# Side-chain swaps in a minibinder against a Thermanaeromonas oxidoreductase

The starting design was a 64-residue minibinder that sat with one strand paired along a strand of its target, a pyruvate/ketoisovalerate oxidoreductase catalytic domain-containing protein from Thermanaeromonas. All structures and binding outcomes were computed, and none was measured.

Target: MIELRFHGRYGQPVTPWAMAVATKALQQGRYVQVFENFGAFRSGAPMHTTVRISDNFIYTRSSNHTSPDIVVVLDNSLFGVTDVTRGLKPGGIVVAAGLQPEGLQALKDFRFISVPVPPGAGQEERKNALLEALADLGVIKRD

Starting design: SDEDYDEAQRLAKELGYILVYKENENGGPPVYPELQAEPPEEDDDEELLEELERLIKRIRRRRQ

In silico complex, binder last:
């Protein structure tokens, strides 16, 4: 079982991007769970969405302790605002677009992947780049 | 019960739906499942979809 946690803010496409990954896994015949987590239900507040993917039936239904294998950060302003690495497994991976990790102490304890995107890239281009990075990590199969 | 969650997962997968559970921050119990709109390209058995919706309603009520 692989667990991902997508970090962003309300008003950003956090759950839609998590669902793009879950949909691909489901179409590939796998079991998926999606958990949308919110503390403050207002625009701009930090939020995250967790995806569990397995070749086998997923018996875990509680999400009160997330321990992801991979964290995907959709809004780089969250670094330094919230602990996006909370519960990340030892040797876990942080994925972000266009972020240089210098000076981010939390990232020194984990693997970090900066997905290159051109300045002004649209949301669809950013989503496709993140999906390719996740496929490279073996989260989903390439068609 | 746990059986309702298990059957909902099986039926949603068979129908090509993804259950999205909404949870409060800091790991409270799941609030309720929701059907999400990424349906399969083919029409599925409407009776199975109705059963899935009944399961979701039962799950929601037990959490409230």
């Amino acid at each position: 079982m692989i667990e991902l946690r997508f970090h962003g803010r309300y008003g950003q496409p956090v759950t839609p991007w998590a669902m793009a990954v879950a949909t691909k896994a489901l179409q590939q015949g796998r079991y998926v769970q999606v958990f949308e987590n919110f503390g403050a239900f207002r625009s701009g507040a930090p939020m995250h969405t967790t995806v569990r993917i397995s070749d086998n039936f997923i018996y875990t239904r509680s999400s009160n302790h997330t321990s992801p294998d991979i964290v995907v950060v959709l809004d780089n302003s969250l670094f330094g605002v919230t602990d996006v690495t909370r519960g990340l497994k030892p040797g876990g991976i942080v994925v972000a677009a266009g972020l240089q990790p210098e000076g981010l102490q939390a990232l020194k304890d984990f693997r970090f992947i900066s997905v290159p995107v051109p300045p002004g890239a649209g949301q669809e281009e950013r989503k496709n780049a993140l999906l390719e990075a996740l496929a490279d990590l073996g989260v989903i199969k390439r068609d | 019960s746990d059986e309702d969650y298990d059957e909902a997962q099986r039926l949603a997968k068979e129908l090509g739906y993804i259950l999205v559970y909404k949870e409060n921050e800091n790991g409270g119990p799941p609030v309720y499942p929701e059907l999400q709109a990424e349906p399969p390209e083919e029409d599925d058995d409407e009776e199975l979809l109705e059963e899935l919706e009944r399961l979701i309603k039962r799950i929601r009520r037990r959490r409230q």

Binder Tyr21, Glu23 and Glu25 made backbone hydrogen bonds along target Val34 to Phe38, while binder Ile18 lay between that strand and a target helix. The binder's first helix rested against target Tyr31, Phe57 and Arg61. Each candidate was built on, and compared with, the best design so far, called the parent.

## Threonine in place of Ile18, valine in place of Tyr21

Binder Ile18 touched target Met19, Ala22, Thr23, Leu26, Val32 and Val34, and binder Tyr21 lay against target Phe35. The swaps greatly weakened predicted binding. No reliable pose emerged; smaller side chains may have left these largely nonpolar surfaces poorly covered.

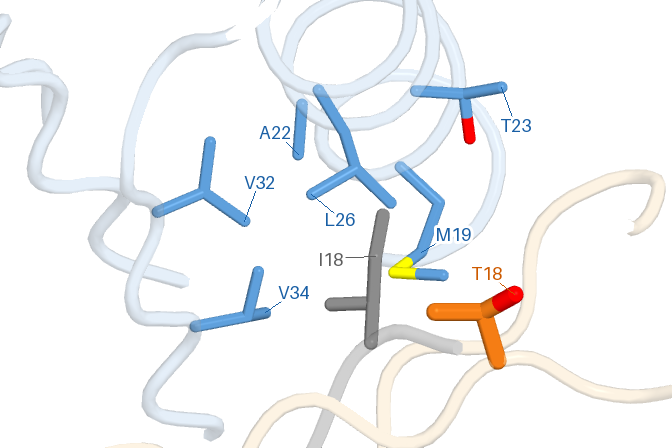
Threonine in place of Ile18, laid onto the parent's pose near target Met19, Leu26 and Val34, with the old side chain gray, the new orange and target residues blue. Only one of the repeated predictions is pictured each time, with dashes for its possible hydrogen bonds; the text follows the consensus of the predictions, so the two can differ.

## Isoleucine in place of Leu19, proline in place of Ala37

Binder Leu19 grazed target Val34, and Ala37 had no lasting contact. Predicted binding was better than the parent's, and both swaps were carried forward. Neither gained a contact, so the interface did not explain the improvement.

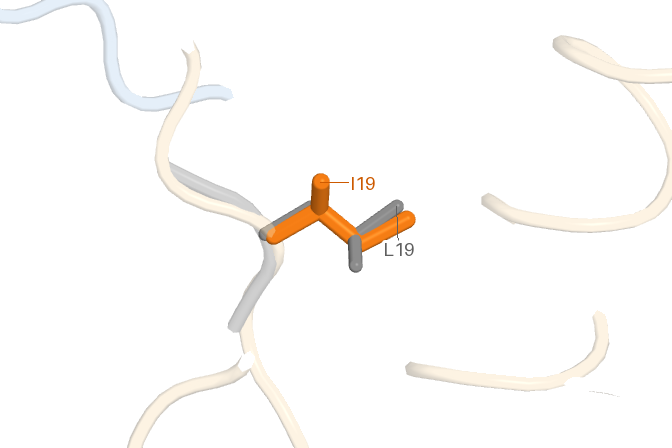
Isoleucine in place of Leu19, with no target residue near enough to draw.

## Methionine in place of Gln9, proline in place of Glu25

Binder Gln9 touched target Tyr31 and Phe57 and hydrogen-bonded to the Ile58 backbone; binder Glu25 paired with the target's Phe38 backbone. The modelled interface was plausibly as stable as before, so the parent stayed. Both bonds disappeared, perhaps offset by methionine packing against target Gln33 and proline against Asn37 and Phe38.

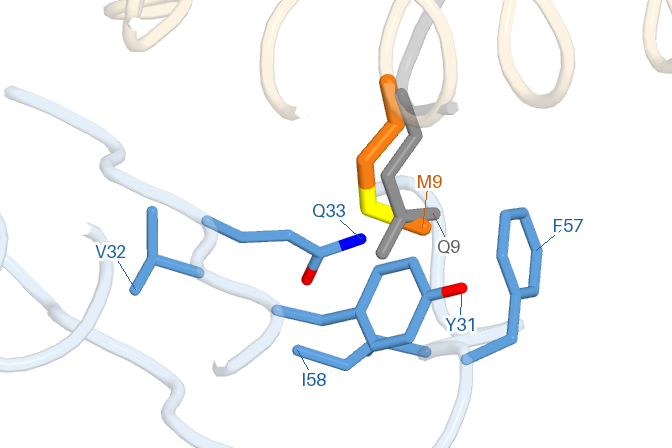
Methionine in place of Gln9, near target Gln33, Phe57 and Ile58.

## Phenylalanine in place of Asp2, lysine in place of Asn24

Binder Asp2 skimmed target Arg61, and binder Asn24 touched target Phe38. Per the model, the swaps probably did not alter affinity. Phenylalanine settled against Arg61 and lysine still met Phe38, suggesting tolerant positions.

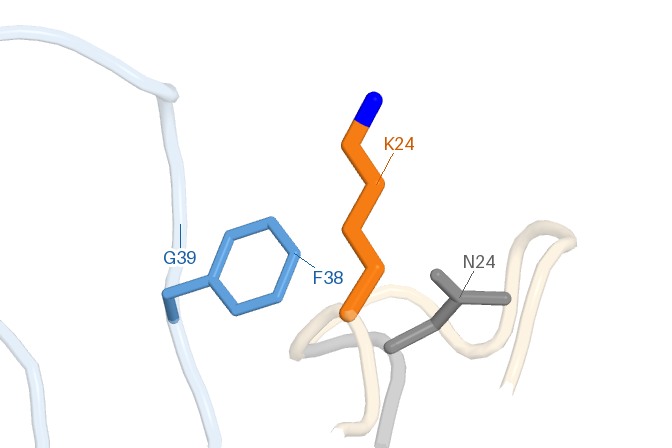
Lysine in place of Asn24, beside target Phe38 and Gly39.

## Lysine in place of Gly16, valine in place of Glu23, aspartate in place of Glu25

Binder Gly16 brushed target Leu26, while Glu23 and Glu25 paired with the target strand. Predicted affinity roughly matched the parent's. Lysine added no contact and aspartate lost the bond to target Phe38. Valine, which suits strands, kept the pairing and reached target Phe35, possibly compensating.

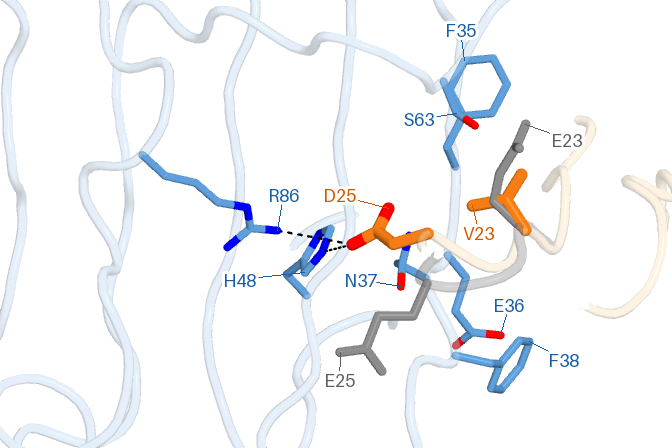
Valine in place of Glu23 and aspartate in place of Glu25, along target Phe35 to Phe38.

## Proline in place of Val31

Binder Val31, in a loop, rested on target Phe38. The computed effect on binding was neutral. Proline, similarly small and nonpolar, preserved that contact.

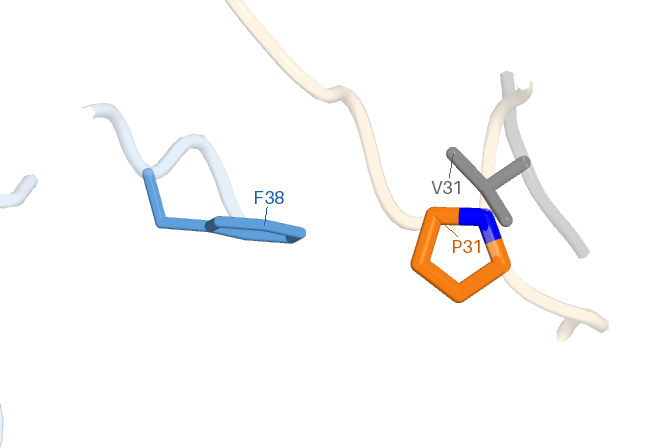
Proline in place of Val31, beside target Phe38.

## Alanine in place of Val20, aspartate in place of Glu23

Binder Val20 touched target Val34, and binder Glu23 bonded to the backbone of target Glu36 and Phe38. The swaps sharply weakened predicted binding. The complex could not be placed with confidence. Both new residues favor strands less than the old ones, which may have undermined the pairing.

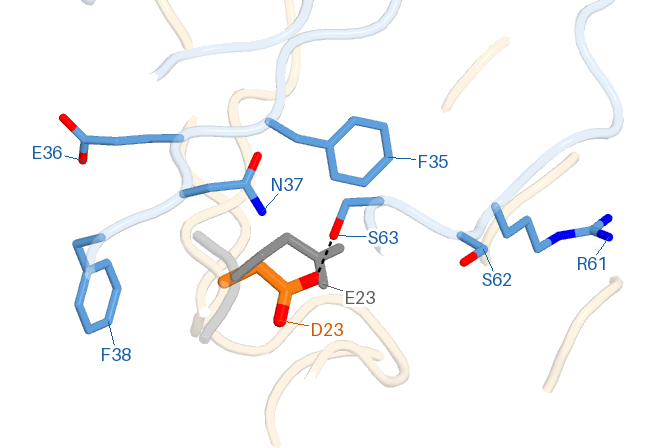
Aspartate in place of Glu23, near target Glu36, Asn37 and Phe38.

## Isoleucine in place of Val20, alanine in place of Glu38, tyrosine in place of Pro39

Binder Val20 touched target Val34, whereas Glu38 and Pro39 held no steady contact. Predicted binding surpassed the parent's, and this candidate became the parent. Isoleucine additionally reached target Thr15 and Met19. Alanine met target Leu26 and made a backbone hydrogen bond to Gln27, against which tyrosine packed. Broader coverage of the target helix probably helped, though no swap was isolated.

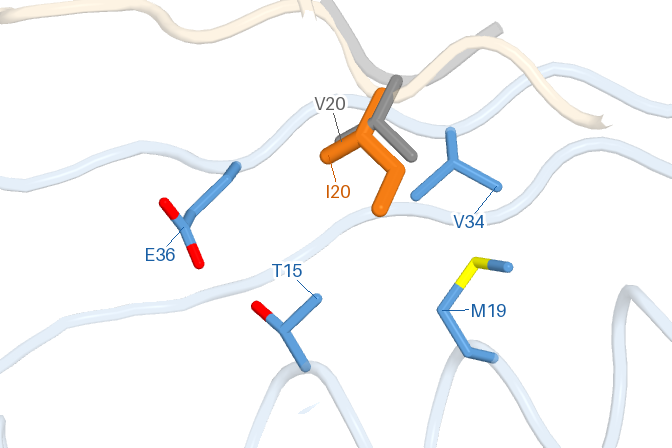
Isoleucine in place of Val20, among target Thr15, Met19 and Val34.

## Proline in place of Glu25

Binder Glu25 now hydrogen-bonded to target His48 as well as the Phe38 backbone. The modelled interface appeared about as stable after the swap. Proline lost both bonds, suggesting that they contributed little.

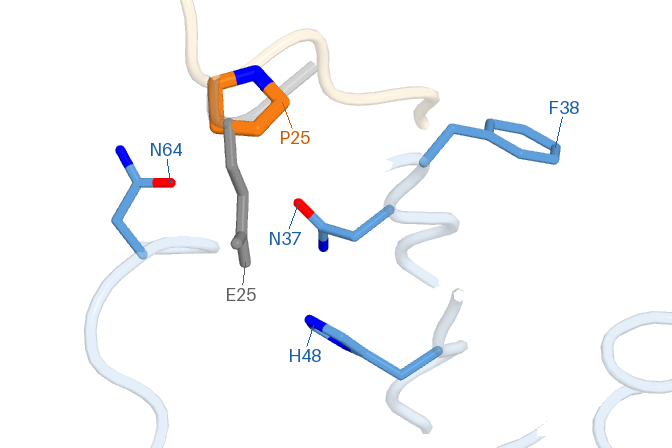
Proline in place of Glu25, near target Phe38 and His48.

## Tyrosine in place of Ile18, phenylalanine in place of Tyr21, methionine in place of Glu23

Binder Ile18 filled the patch between target helix and strand, Tyr21 covered target Phe35, and Glu23 hydrogen-bonded to target Ser63. Per the model, the swaps probably lowered affinity. Phenylalanine and methionine kept the strand pairing, although the Ser63 bond went. Tyrosine gained hydrogen bonds to target Thr23 and the Met19 backbone but lost Leu26, and may have fitted the patch poorly.

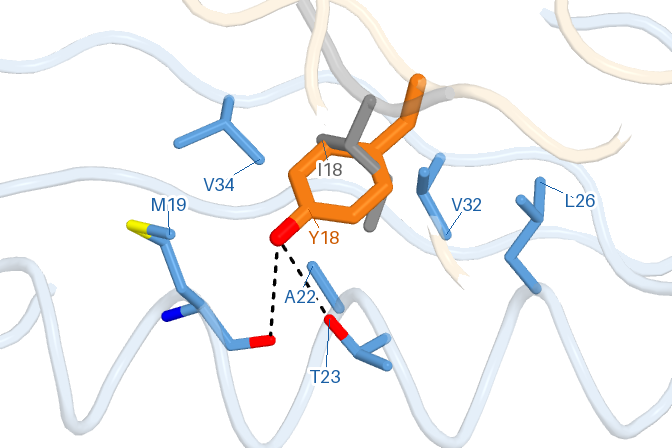
Tyrosine in place of Ile18, near target Met19, Thr23 and Leu26.

## Proline in place of Glu25, glutamine in place of Tyr32

Binder Glu25 bonded to target Phe38 and His48, while Tyr32 had no stable contact. Predicted affinity stayed level with the parent's. Proline only grazed target Asn37 and Phe38, and glutamine found no partner, again suggesting dispensable side chains.

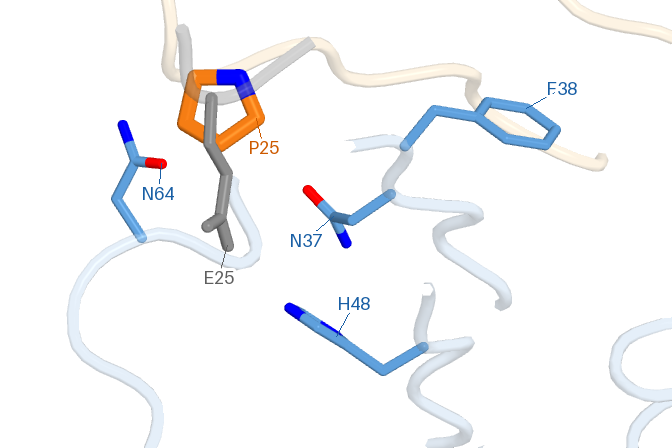
Proline in place of Glu25, near target Asn37, Phe38 and His48.

## Isoleucine in place of Glu23, glutamine in place of Asn26

Binder Glu23 bonded to the target strand and Ser63, and binder Asn26 brushed target Gly39. The expected effect on binding was neutral. Glutamine packed against Gly39. Isoleucine, like valine earlier, retained the backbone bonds and met target Phe35, so the acidic group seemed unnecessary.

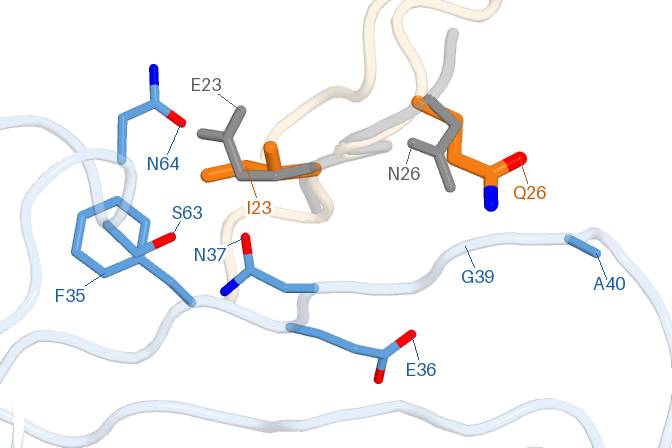
Isoleucine in place of Glu23 and glutamine in place of Asn26, near target Phe35, Asn37 and Gly39.

## Valine in place of Ile20, arginine in place of Lys57

Binder Ile20 touched target Thr15, Met19 and Val34; Lys57 had no steady partner. The swaps left predicted binding essentially unchanged. Arginine made no lasting contact and valine kept only Val34, implying that isoleucine's extra reach was not essential.

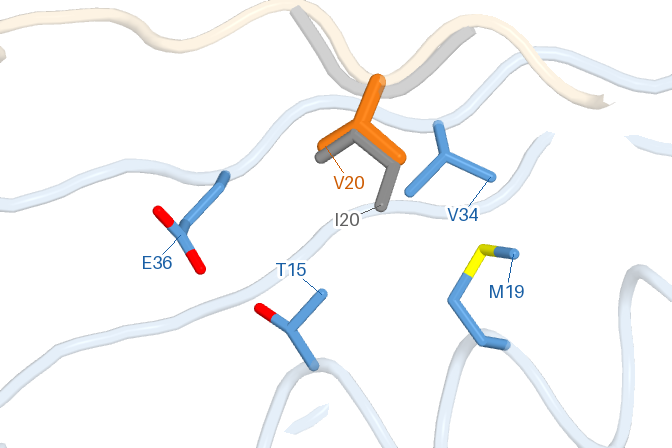
Valine in place of Ile20, near target Thr15, Met19 and Val34.

## Alanine in place of Gly16

Binder Gly16 lay in a loop, just touching target Leu26. Predicted binding was better than the parent's, and the swap was retained. Alanine gained no contact; it may have stiffened the loop, but the interface offered no explanation.

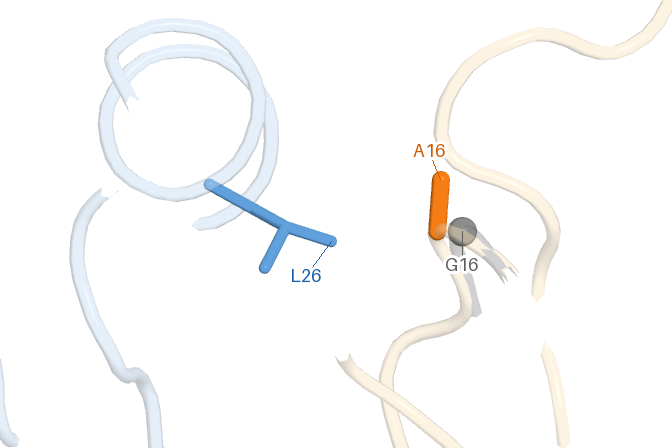
Alanine in place of Gly16, beside target Leu26.

## Valine in place of Arg10, aspartate in place of Ala38

Binder Arg10 rested on target Phe57, and the backbone of binder Ala38 bonded to target Gln27. The modelled interface was plausibly far less stable. Valine kept the Phe57 contact, but aspartate lost hold of the target. A charge near target Leu26 may have been costly, as may valine's poor fit in a helix.

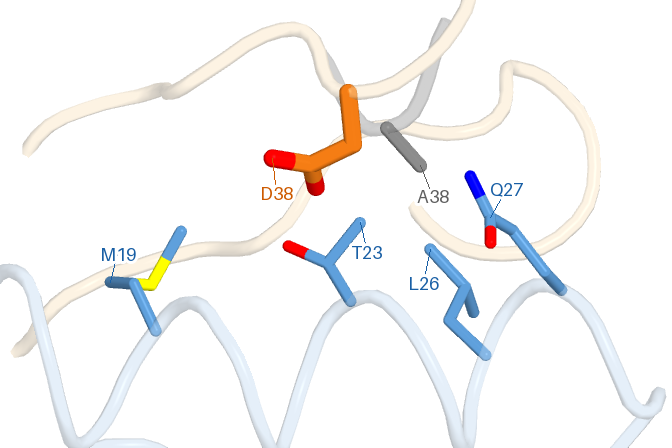
Aspartate in place of Ala38, near target Thr23, Leu26 and Gln27.

## Methionine in place of Gln9, arginine in place of Lys13

Binder Gln9 and Lys13 both touched target Tyr31 and bonded to the target backbone at Ile58 and Gly29, respectively. Per the model, the swaps probably reduced affinity. Arginine reproduced lysine's contacts, while methionine lost Tyr31 and the Ile58 bond. Methionine had been tolerated earlier in different company, so the cause remained uncertain.

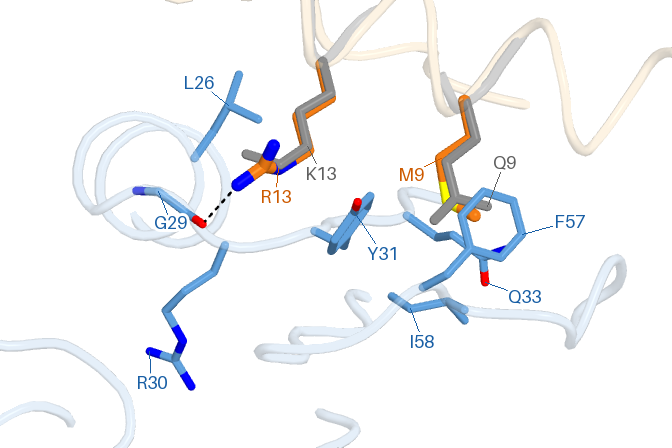
Methionine in place of Gln9 and arginine in place of Lys13, near target Gly29, Tyr31 and Ile58.

## Threonine in place of Ile18, Ile20 and Arg63

The binder's two isoleucines covered the patch around target Met19 and Val34, and binder Arg63 grazed target Phe35 and Arg61. Predicted affinity decreased relative to the parent. Binder Thr18 kept only target Ala22, Thr20 only Val34, and Thr63 nothing steady. Lost hydrophobic packing was the likeliest reason.

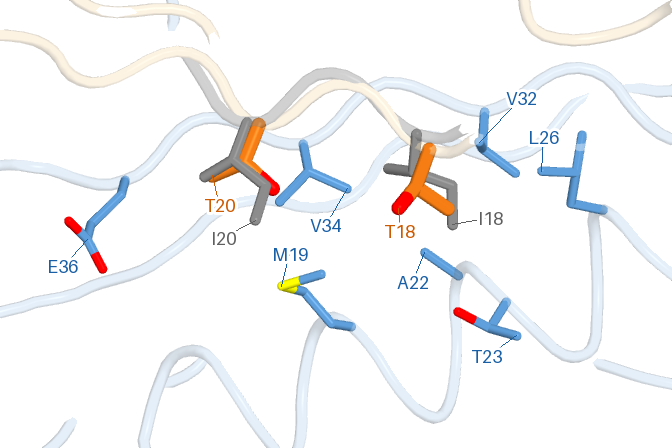
Threonine in place of Ile18 and Ile20, near target Met19, Ala22 and Val34.

## Proline in place of Val31, histidine in place of Gln36

Binder Val31 no longer made steady contact, and binder Gln36 touched target Met19. The predicted effect on binding was favorable, and both swaps were kept. Histidine stayed on Met19, proline remained clear of the target, and binder Lys22 gained contact with target Glu36. Proline alone had been neutral in an earlier parent, which hinted at histidine without isolating it.

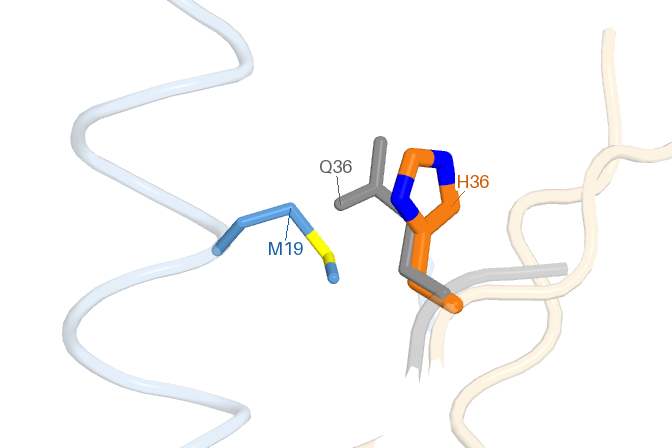
Histidine in place of Gln36, beside target Met19.

## The final design and what the target favored

This last candidate was the best overall, with a confidently modelled interface and far better predicted binding than the start. It carried Ala16, Ile19, Ile20, Pro31, His36, Pro37, Ala38 and Tyr39.

Final design: SDEDYDEAQRLAKELAYIIIYKENENGGPPPYPELHPAYPEEDDDEELLEELERLIKRIRRRRQ

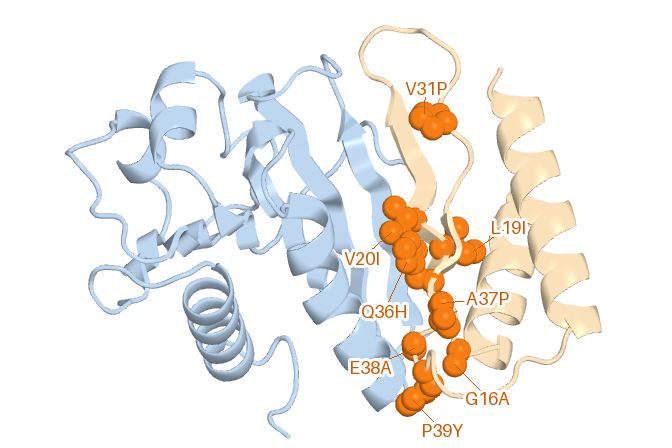
The final complex, with the target pale blue, the binder pale orange and side chains differing from the start as orange spheres.

The predictions favored a binder strand paired with target Val34 to Phe38, with isoleucine at binder position 18 and isoleucine or valine at 20 covering the nonpolar patch beside it. Binder Tyr21 lay over target Phe35, and position 23 accepted glutamate, valine or isoleucine. On the first helix, the best design kept Asp6 in a salt bridge with target Arg61, Gln9 bonded to the target's Ile58 backbone, and Arg10 and Lys13 against target Phe57 and Tyr31. Alanine was preferred to glycine at binder position 16, and small Ala38 with aromatic Tyr39 appeared to suit the surface at target Gln27, while position 25 was permissive.

Although tested only in combination, the choices the predictions argued against were chiefly threonine or tyrosine at binder position 18, alanine or threonine at 20, valine at 21, and aspartate at 23 or 38.